Substitutions in a minibinder against a nuclear transport factor 2 family protein

The target was a nuclear transport factor 2 family protein from Mucilaginibacter, possibly a single domain of it. Its site comprised a helix and neighboring strands and loops.

Target sequence: MAKDFKLPVSIDHLQKFADDTVSIDEFLSVFFGDDQNNANMRQGLASYFYDNGGSPEVREFDIVDAKFDTNDLTGSFKCIFTVYYFFTCSDIKNDKRENITWKFKIDDTNLTIAFVGEEPWVWDGD

Starting binder, 94 residues: QVEELKRKIAEAERQNEEEIAYVRRMMAEEGAGGSEAFREEMAKYAPGNDEVQRKILTGEMSPEEAAEEAIQVVHVKYEFRTKMLIKKIEELLA

Here is the predicted structure of the unmutated complex.
């Protein structure tokens, strides 16, 4: 499953970040405070767990460990979240705390941010 | 190093001037009639701002207002890149 997406960023938000009005943590918090951006990330996080069945859902996430390099406009952060499962046959819910690391790059020409999640975990048999 | 970052800043300035000149030329050549092609081109400067894009494309924003908005975006993109490069120079000189 592809674990990447690209979202537009407003020039006003970039200006506040460049002016030090917001930190990298605040920049990301405001960016993912947008309902559509939040939904895109929640879907990206849930996609790591589709193979478990049970219609996995992520309802919210926290961002920690944000880092940013001003020369190449790249950075990283970790999402911490809970995955909610709902199994129709047994009606069992299996809620577990998870984390996924993301890297990102700001494209200041096209005013987008590309996000790439860490590779899904795989077993040695593959 | 610091000299390469200074060259990047100078290049960003040239690109900023070229893009502003392009927007002004588009306005002078295509903008008076408010053509669909002109409006589509100006809307490209407002990604991530659906309301501004809508105003440009529907004609709620005049051709002059659309060009002014595009020029402002170009200035802020240049300021953003320049400030980020200056921050890196300051880090290297610390």
């Amino acid at each position: 499953m592809a674990k990447d997406f690209k979202l537009p960023v407003s020039i006003d938000h970039l200006q506040k970040f460049a002016d030090d009005t917001v930190s990298i943590d605040e920049f990301l918090s405001v960016f993912f405070g947008d309902d559509q951006n939040n939904a895109n990330m929640r879907q990206g996080l849930a996609s790591y767990f589709y193979d478990n069945g049970g219609s996995p859902e992520v309802r919210e996430f926290d961002i920690v460990d944000a880092k940013f390099d001003t020369n190449d406009l790249t950075g990283s952060f970790k999402c911490i979240f809970t995955v909610y499962y709902f199994f129709t046959c047994s009606d069992i819910k299996n809620d577990k705390r998870e984390n996924i690391t993301w890297k990102f790059k700001i494209d200041d020409t096209n005013l987008t941010i590309a996000f790439v999640g860490e590779e899904p975990w795989v077993w040695d048999g593959d | 190093q610091v000299e390469e970052l200074k060259r990047k800043i100078a290049e960003a300035e040239r690109q900023n001037e070229e893009e502003i000149a392009y927007v002004r030329r588009m306005m002078a050549e295509e903008g008076a009639g408010g053509s669909e092609a002109f409006r589509e081109e100006m809307a490209k400067y407002a990604p991530g701002n659906d309301e501004v894009q809508r105003k440009i494309l529907t004609g709620e924003m005049s051709p002059e207002e659309a060009a002014e908005e595009a020029i402002q975006v170009v200035h802020v993109k240049y300021e953003f890149r320049t400030k980020m490069l200056i921050k890196k120079i300051e880090e290297l000189l610390a």

The target helix presented nonpolar Ile11, Leu14, Phe17 and Ala18 alongside polar Asp12, Gln15 and Asp19. Strands contributed Phe68, Leu73 and Leu111, and loops supplied Asp20, Thr70, Asn71, Asp108 and Thr109. The starting binder met this surface mainly through its fourth helix.

No experimental measurements were used; all structures and binding effects were computational predictions. A script chose the substitutions, and each variant was built on and compared with the baseline, the best design up to that point.

(1) P47A with Q76 introduced by V76Q placed the design above the baseline in predicted binding. In a binder loop, Ala47 kept the contact that proline had made with target Leu111. On helix 4, Val76 had rested against target Ile11 and Gln15; Gln76 stayed against Ile11 and formed a hydrogen bond to Asp12, while binder Lys77 lost its packing on target Thr109. The new hydrogen bond was a plausible source of the gain, although neither substitution was tested alone. Both were carried forward.

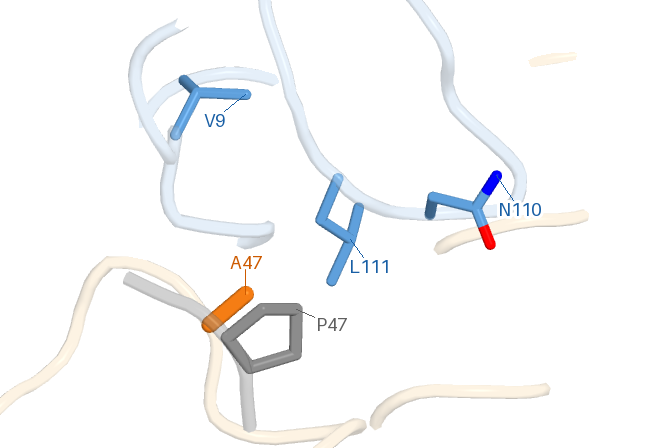
P47A near target Val9, Asn110 and Leu111, with the old side chain in gray, the new one in orange and target residues in blue. Here and below, any dashes link polar atoms that lie close in one sampled model; the discussion ignores those that don't recur across predictions.

(2) When E91I was modeled, the stability of the complex was essentially unaffected. Glutamate and isoleucine at this helix 4 position both only grazed target Thr70, so the added nonpolar surface apparently had little to bury against. The baseline was kept.

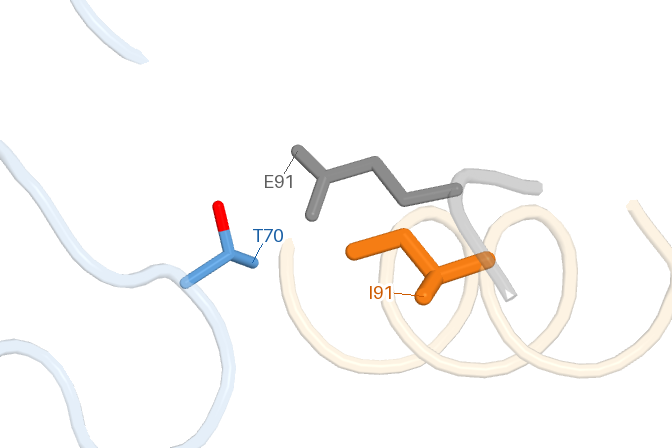
E91I beside target Thr70.

(3) Taking on Q76F and L85K was predicted to bring a large loss of binding. Binder Phe76 lay against target Ile11, Leu14 and Gln15 but could not retain glutamine's hydrogen bond to Asp12. Elsewhere, binder Ala47 left target Leu111, binder Lys77 moved its packing from Ile11 to Thr109, and binder Arg81 settled against Asp108. Position 85 made no lasting target contact with either side chain, though lysine might have disturbed the binder's own packing. Neither substitution was retained.

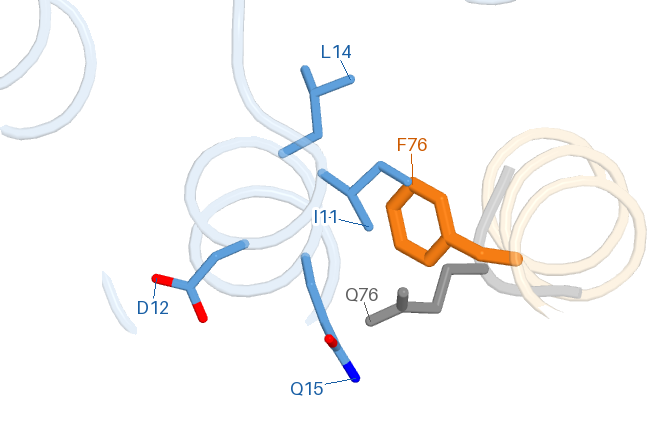
Q76F among target Ile11, Asp12, Leu14 and Gln15.

(4) K77H with E79Q was computed to be probably much looser than the baseline. Binder Lys77 had stretched across target Ile11 and Leu111 to hydrogen-bond with the Thr109 backbone. The shorter histidine instead sat against Asp108 and Thr109 and bonded to the Asp108 backbone, while position 79 lost only a glancing contact with target Gln15. Binder Val73 also left Ile11. Uncovering these nonpolar residues may have outweighed new contacts at target Asn71 and Phe17. The baseline stood.

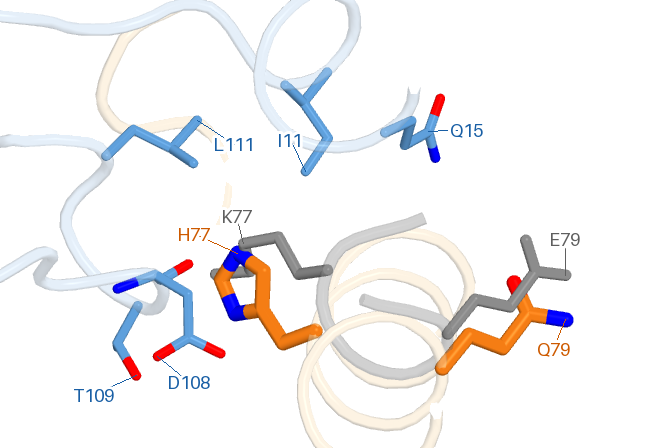
K77H and E79Q with target Ile11, Gln15, Asp108, Thr109 and Leu111.

(5) Relative to the baseline, F80H seemed to strongly disfavor complex formation in the model. Binder Phe80, on helix 4, had nestled against target Leu14, Ala18, Leu73 and Asp108. Histidine hydrogen-bonded to Asp108 and turned toward Ile11 and Gln15, and binder Met84 also lost contact with Leu73. The polar ring's new bond was apparently poor compensation for leaving the hydrophobic patch. Phe80 was kept.

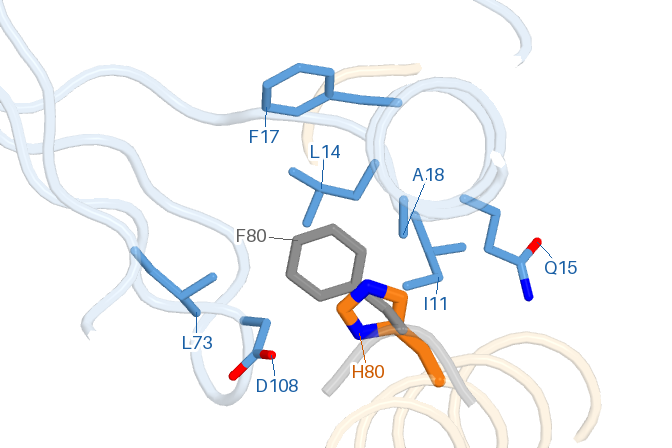
F80H with target Ile11, Leu14, Gln15, Phe17, Ala18, Leu73 and Asp108.

(6) The binder with F80Y and R81K was expected to bind far less avidly than the baseline. Tyr80 kept much of phenylalanine's packing and added target Ile11 and Gln15, but lost Leu73. Lys81 exchanged arginine's salt bridge to target Asp108 for packing on that loop and a hydrogen bond to Thr109. Either a hydroxyl in nonpolar surroundings or the missing charge pair could have been responsible. The pair was discarded.

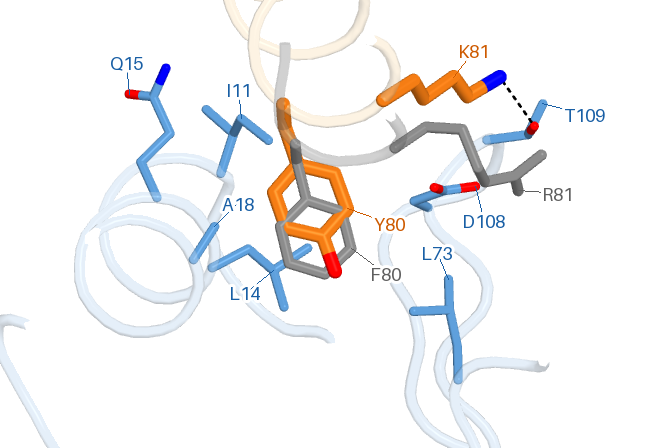
F80Y and R81K with target Ile11, Leu14, Gln15, Ala18, Leu73, Asp108 and Thr109.

(7) The prediction for E79H placed it about level with the baseline. Binder Glu79 had brushed target Gln15, and histidine reached Gln15 and Asp19 just as lightly, consistent with a peripheral position. Binder Lys77 regained packing on target Thr109 without evident benefit. The substitution was not adopted.

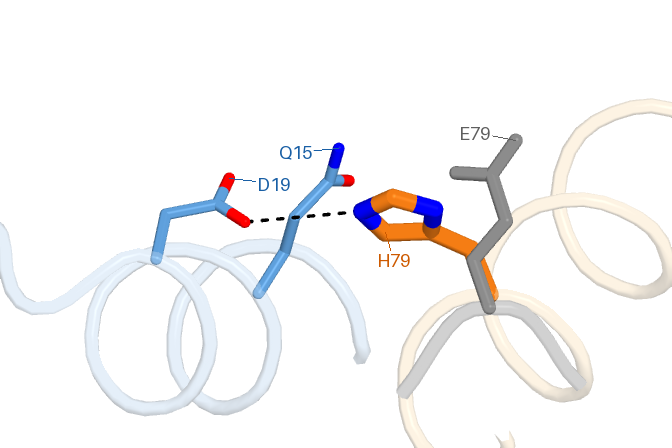
E79H near target Gln15 and Asp19.

(8) When N16K was modeled, the complex was stabilized. Neither asparagine nor lysine at this position in binder helix 1 touched the target consistently, so the contacts did not explain the gain. Long-range attraction to the acidic target was one possibility. N16K joined P47A and V76Q in the baseline.

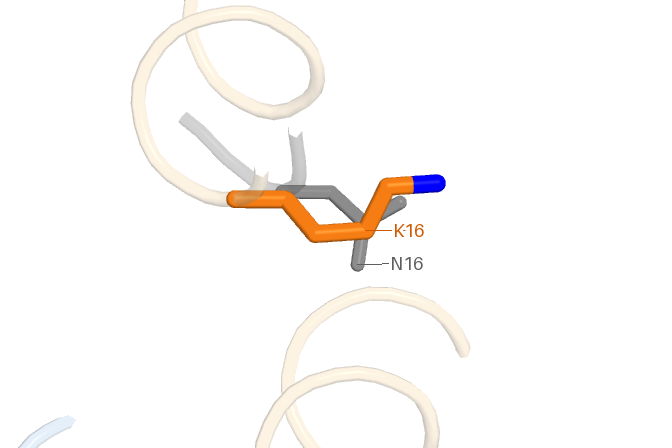
N16K, with no target residue close enough to be drawn.

(9) Introducing F80M was predicted to cause a large loss of binding. Methionine preserved the contacts with target Leu14, Ala18 and Asp108 and added Ile11, but no longer met Leu73, and binder Lys83 came away from Ala18. Hydrophobicity alone thus appeared insufficient, perhaps because a flexible chain fitted the patch less well than the rigid ring. The baseline was unchanged.

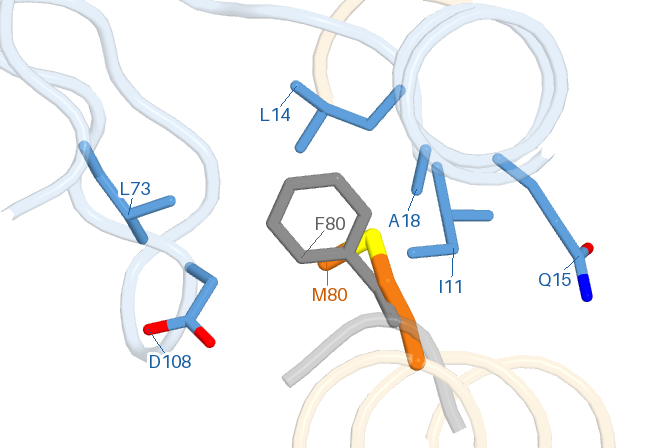
F80M with target Ile11, Leu14, Gln15, Ala18, Leu73 and Asp108.

(10) K77R with R81Q emerged from the calculation as probably far looser than the baseline. Arg77 spread over target Ile11, Asp108, Thr109 and Leu111 but lacked lysine's hydrogen bond to the Thr109 backbone. Binder Arg81 had formed a salt bridge with Asp108 and a hydrogen bond to Thr109, whereas the shorter, neutral glutamine scarcely reached Asp108. Broader packing seemingly could not replace polar anchoring to this loop. Neither change was kept.

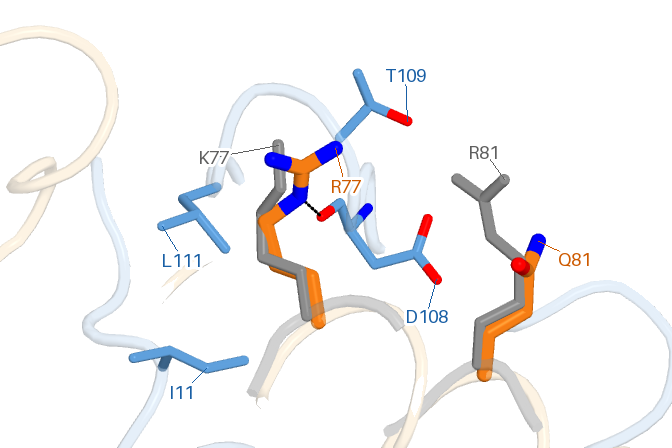
K77R and R81Q with target Ile11, Asp108, Thr109 and Leu111.

(11) Relative to the baseline, F80V with R81H seemed to leave modeled complex formation about unaffected. Val80 touched target Gln15 and Ala18, giving up Leu14, Leu73 and Asp108. His81 packed against and hydrogen-bonded to Asp108 in place of arginine's salt bridge and bond to Thr109. Binder Lys77 and Met84 lost packing on target Leu111 and Thr70, respectively. The contacts did not explain why these losses were tolerated, although the substitutions may have compensated for each other. The baseline was retained.

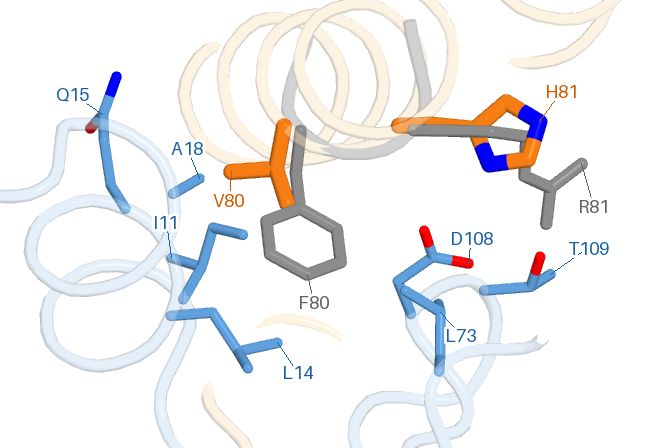
F80V and R81H with target Ile11, Leu14, Gln15, Ala18, Leu73, Asp108 and Thr109.

(12) The binder with M84K was expected to bind much less avidly than the baseline. Met84, on helix 4, had fitted against target Ala18, Thr70 and Leu73, of which lysine retained only Leu73. Binder Lys83 and Lys87 lost their respective packing and backbone hydrogen bond to target Ala18, and binder Lys77 left Leu111. A charge on this largely nonpolar surface was probably costly to bury and unsettled the adjoining helical turns. Met84 was kept.

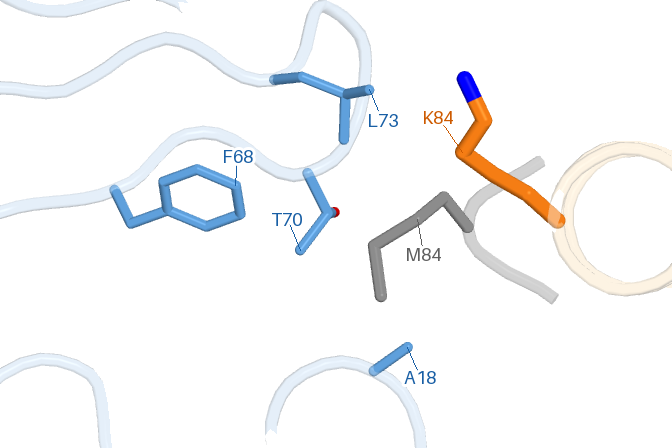
M84K with target Ala18, Phe68, Thr70 and Leu73.

(13) K77L with K83R fell far below the baseline in predicted binding. Leu77 lay against target Ile11 and Asp108 rather than Leu111, and its side chain could not donate a hydrogen bond to the Thr109 backbone. Arg83 preserved lysine's packing on target Ala18 and its salt bridge with Asp19. Position 77 was therefore the likelier cause, though it was not isolated. Both were set aside.

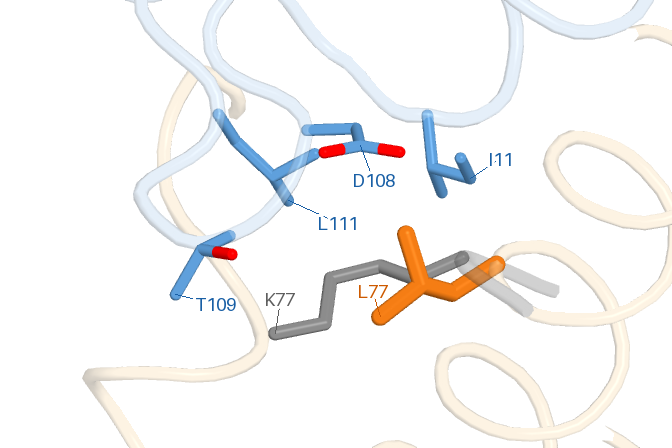
K77L with target Ile11, Asp108, Thr109 and Leu111.

(14) When K44R and Q76R were modeled, the complex was about as stable as before. Position 44, in binder helix 2, made no persistent target contact in either form. In the baseline, Gln76 hydrogen-bonded to target Asp12 and Gln15; arginine formed a salt bridge with Asp12 while keeping the Gln15 bond and the packing on Ile11 and Gln15. Either long polar side chain appeared to suit this spot. The baseline stayed as it was.

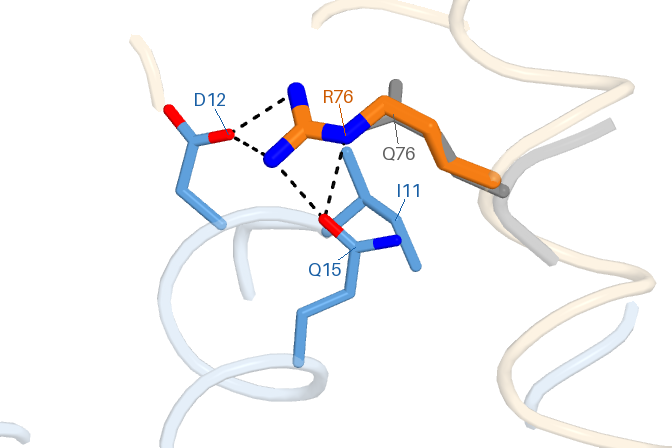
Q76R with target Ile11, Asp12 and Gln15.

(15) For a binder taking on A47D and F80V, the predicted result was a large loss of binding. Asp47 only skimmed target Leu111 and its surroundings, where alanine had packed. Val80 met target Leu14, Gln15 and Ala18 but not Leu73 or Asp108. Added contacts from binder Lys77 to target Thr109, and from binder Met84 to Phe17 and Thr70, did not make up the difference. Because F80V had been tolerated alongside R81H, the loss could have reflected the carboxylate near Leu111, valine without His81, or both. The pair was dropped.

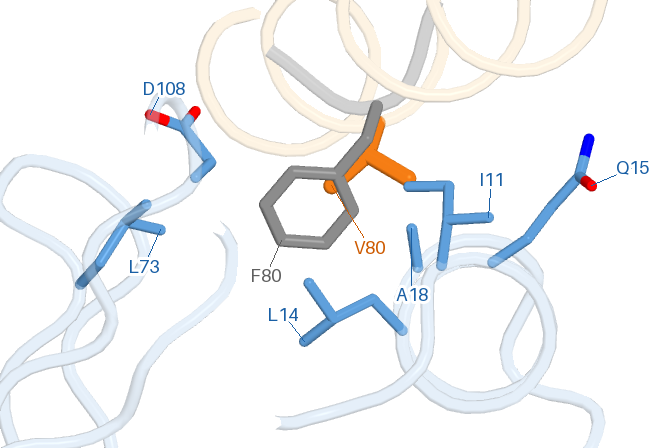
F80V with target Ile11, Leu14, Gln15, Ala18, Leu73 and Asp108.

(16) Modeling marked A47W with R81M as probably much looser than the baseline. The bulky Trp47 lay on target Pro8 instead of Leu111. Met81 still touched target Asp108 but made neither the salt bridge to it nor the hydrogen bond to Thr109. Both changes were plausible liabilities, and neither was carried forward.

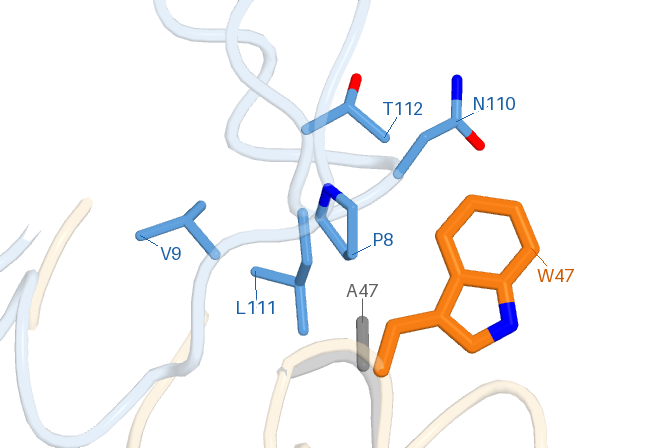
A47W with target Pro8, Val9, Asn110, Leu111 and Thr112.

(17) Relative to the baseline, Y45M with K83Y was predicted to strongly disfavor complex formation. Tyr83 remained against target Ala18 but forfeited the salt bridge with Asp19, and Met45, in binder helix 2, lost tyrosine's faint contact with target Leu111. Binder Gly48 gained a backbone hydrogen bond with target Ile11, while binder Ala47, Val73 and Lys77 lost their respective links to Leu111, Ile11 and the Thr109 backbone. The missing charge pair and this wider rearrangement could both have contributed. The baseline was kept.

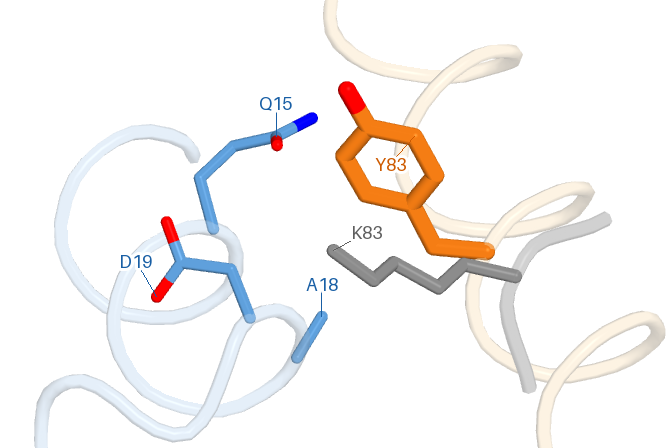
K83Y with target Gln15, Ala18 and Asp19.

(18) The binder with K8R and V52K was expected to bind more avidly than the baseline. Lys8, on helix 1, had bonded to target Asn71 in the starting design but had no stable contact in the baseline. Arginine, with its longer reach and additional donors, hydrogen-bonded to both the side chain and backbone of Asn71. Position 52, on helix 3, remained without a lasting target contact, and binder Met84 gained packing on target Phe17. Arg8 offered the more direct explanation, but a contribution from Lys52 could not be excluded. Both were carried forward.

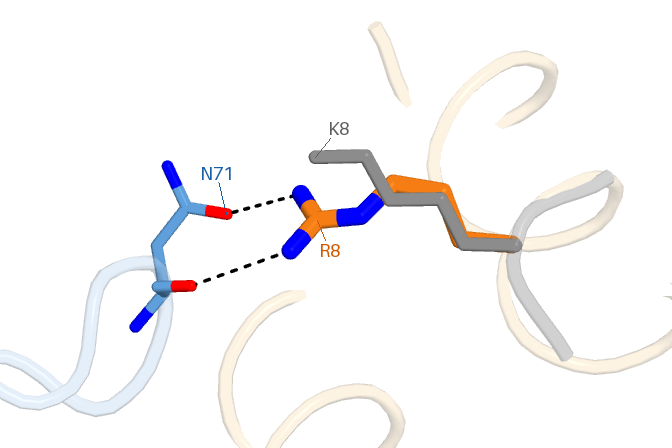
K8R beside target Asn71.

The best design overall was variant 18, which carried K8R, N16K, P47A, V52K and V76Q. It was predicted to bind far better than the starting design, and its interface was modeled with confidence.

Final binder: QVEELKRRIAEAERQKEEEIAYVRRMMAEEGAGGSEAFREEMAKYAAGNDEKQRKILTGEMSPEEAAEEAIQVVHQKYEFRTKMLIKKIEELLA

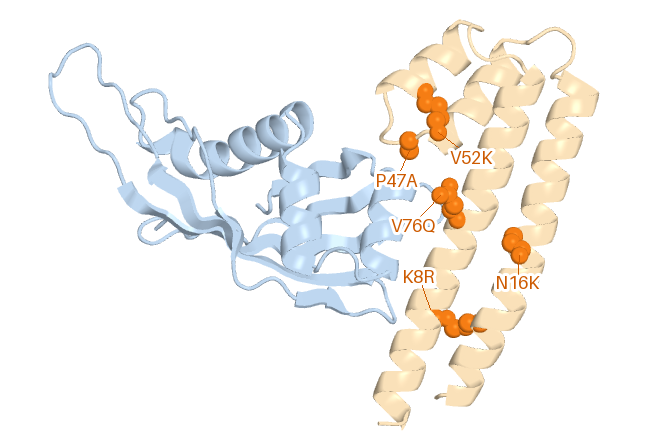
The final complex, with the target in pale blue, the binder in pale orange and side chains that differ from the start as orange spheres.

The predictions favored a binder helix with a nonpolar center and polar anchors around it. At the center, binder Phe80 and Met84 covered the patch formed by target Leu14, Phe17, Ala18, Phe68 and Leu73. Histidine or methionine at 80 and lysine at 84 were each strongly disfavored alone, and valine at 80 was tolerated only in the variant with His81.

Around that center, the favored binder residues were Lys77 for the target Thr109 backbone, Arg81 for Asp108, and a positive side chain at 83 for Asp19, although the evidence came from paired substitutions. Binder Lys87 paired with target Asp20 but was never varied. The predicted gains came with a long hydrogen-bond donor at 76 facing target Asp12 and Gln15, a small alanine at 47 against Leu111, arginine at 8 reaching Asn71, and lysines at 16 and 52 outside the interface. Binder positions 79 and 91 appeared to offer little. The changes to avoid, on these predictions, were polar or charged groups in the nonpolar center, bulky or acidic residues at 47, and the exchange of hydrogen bonds or salt bridges at the rim for packing alone.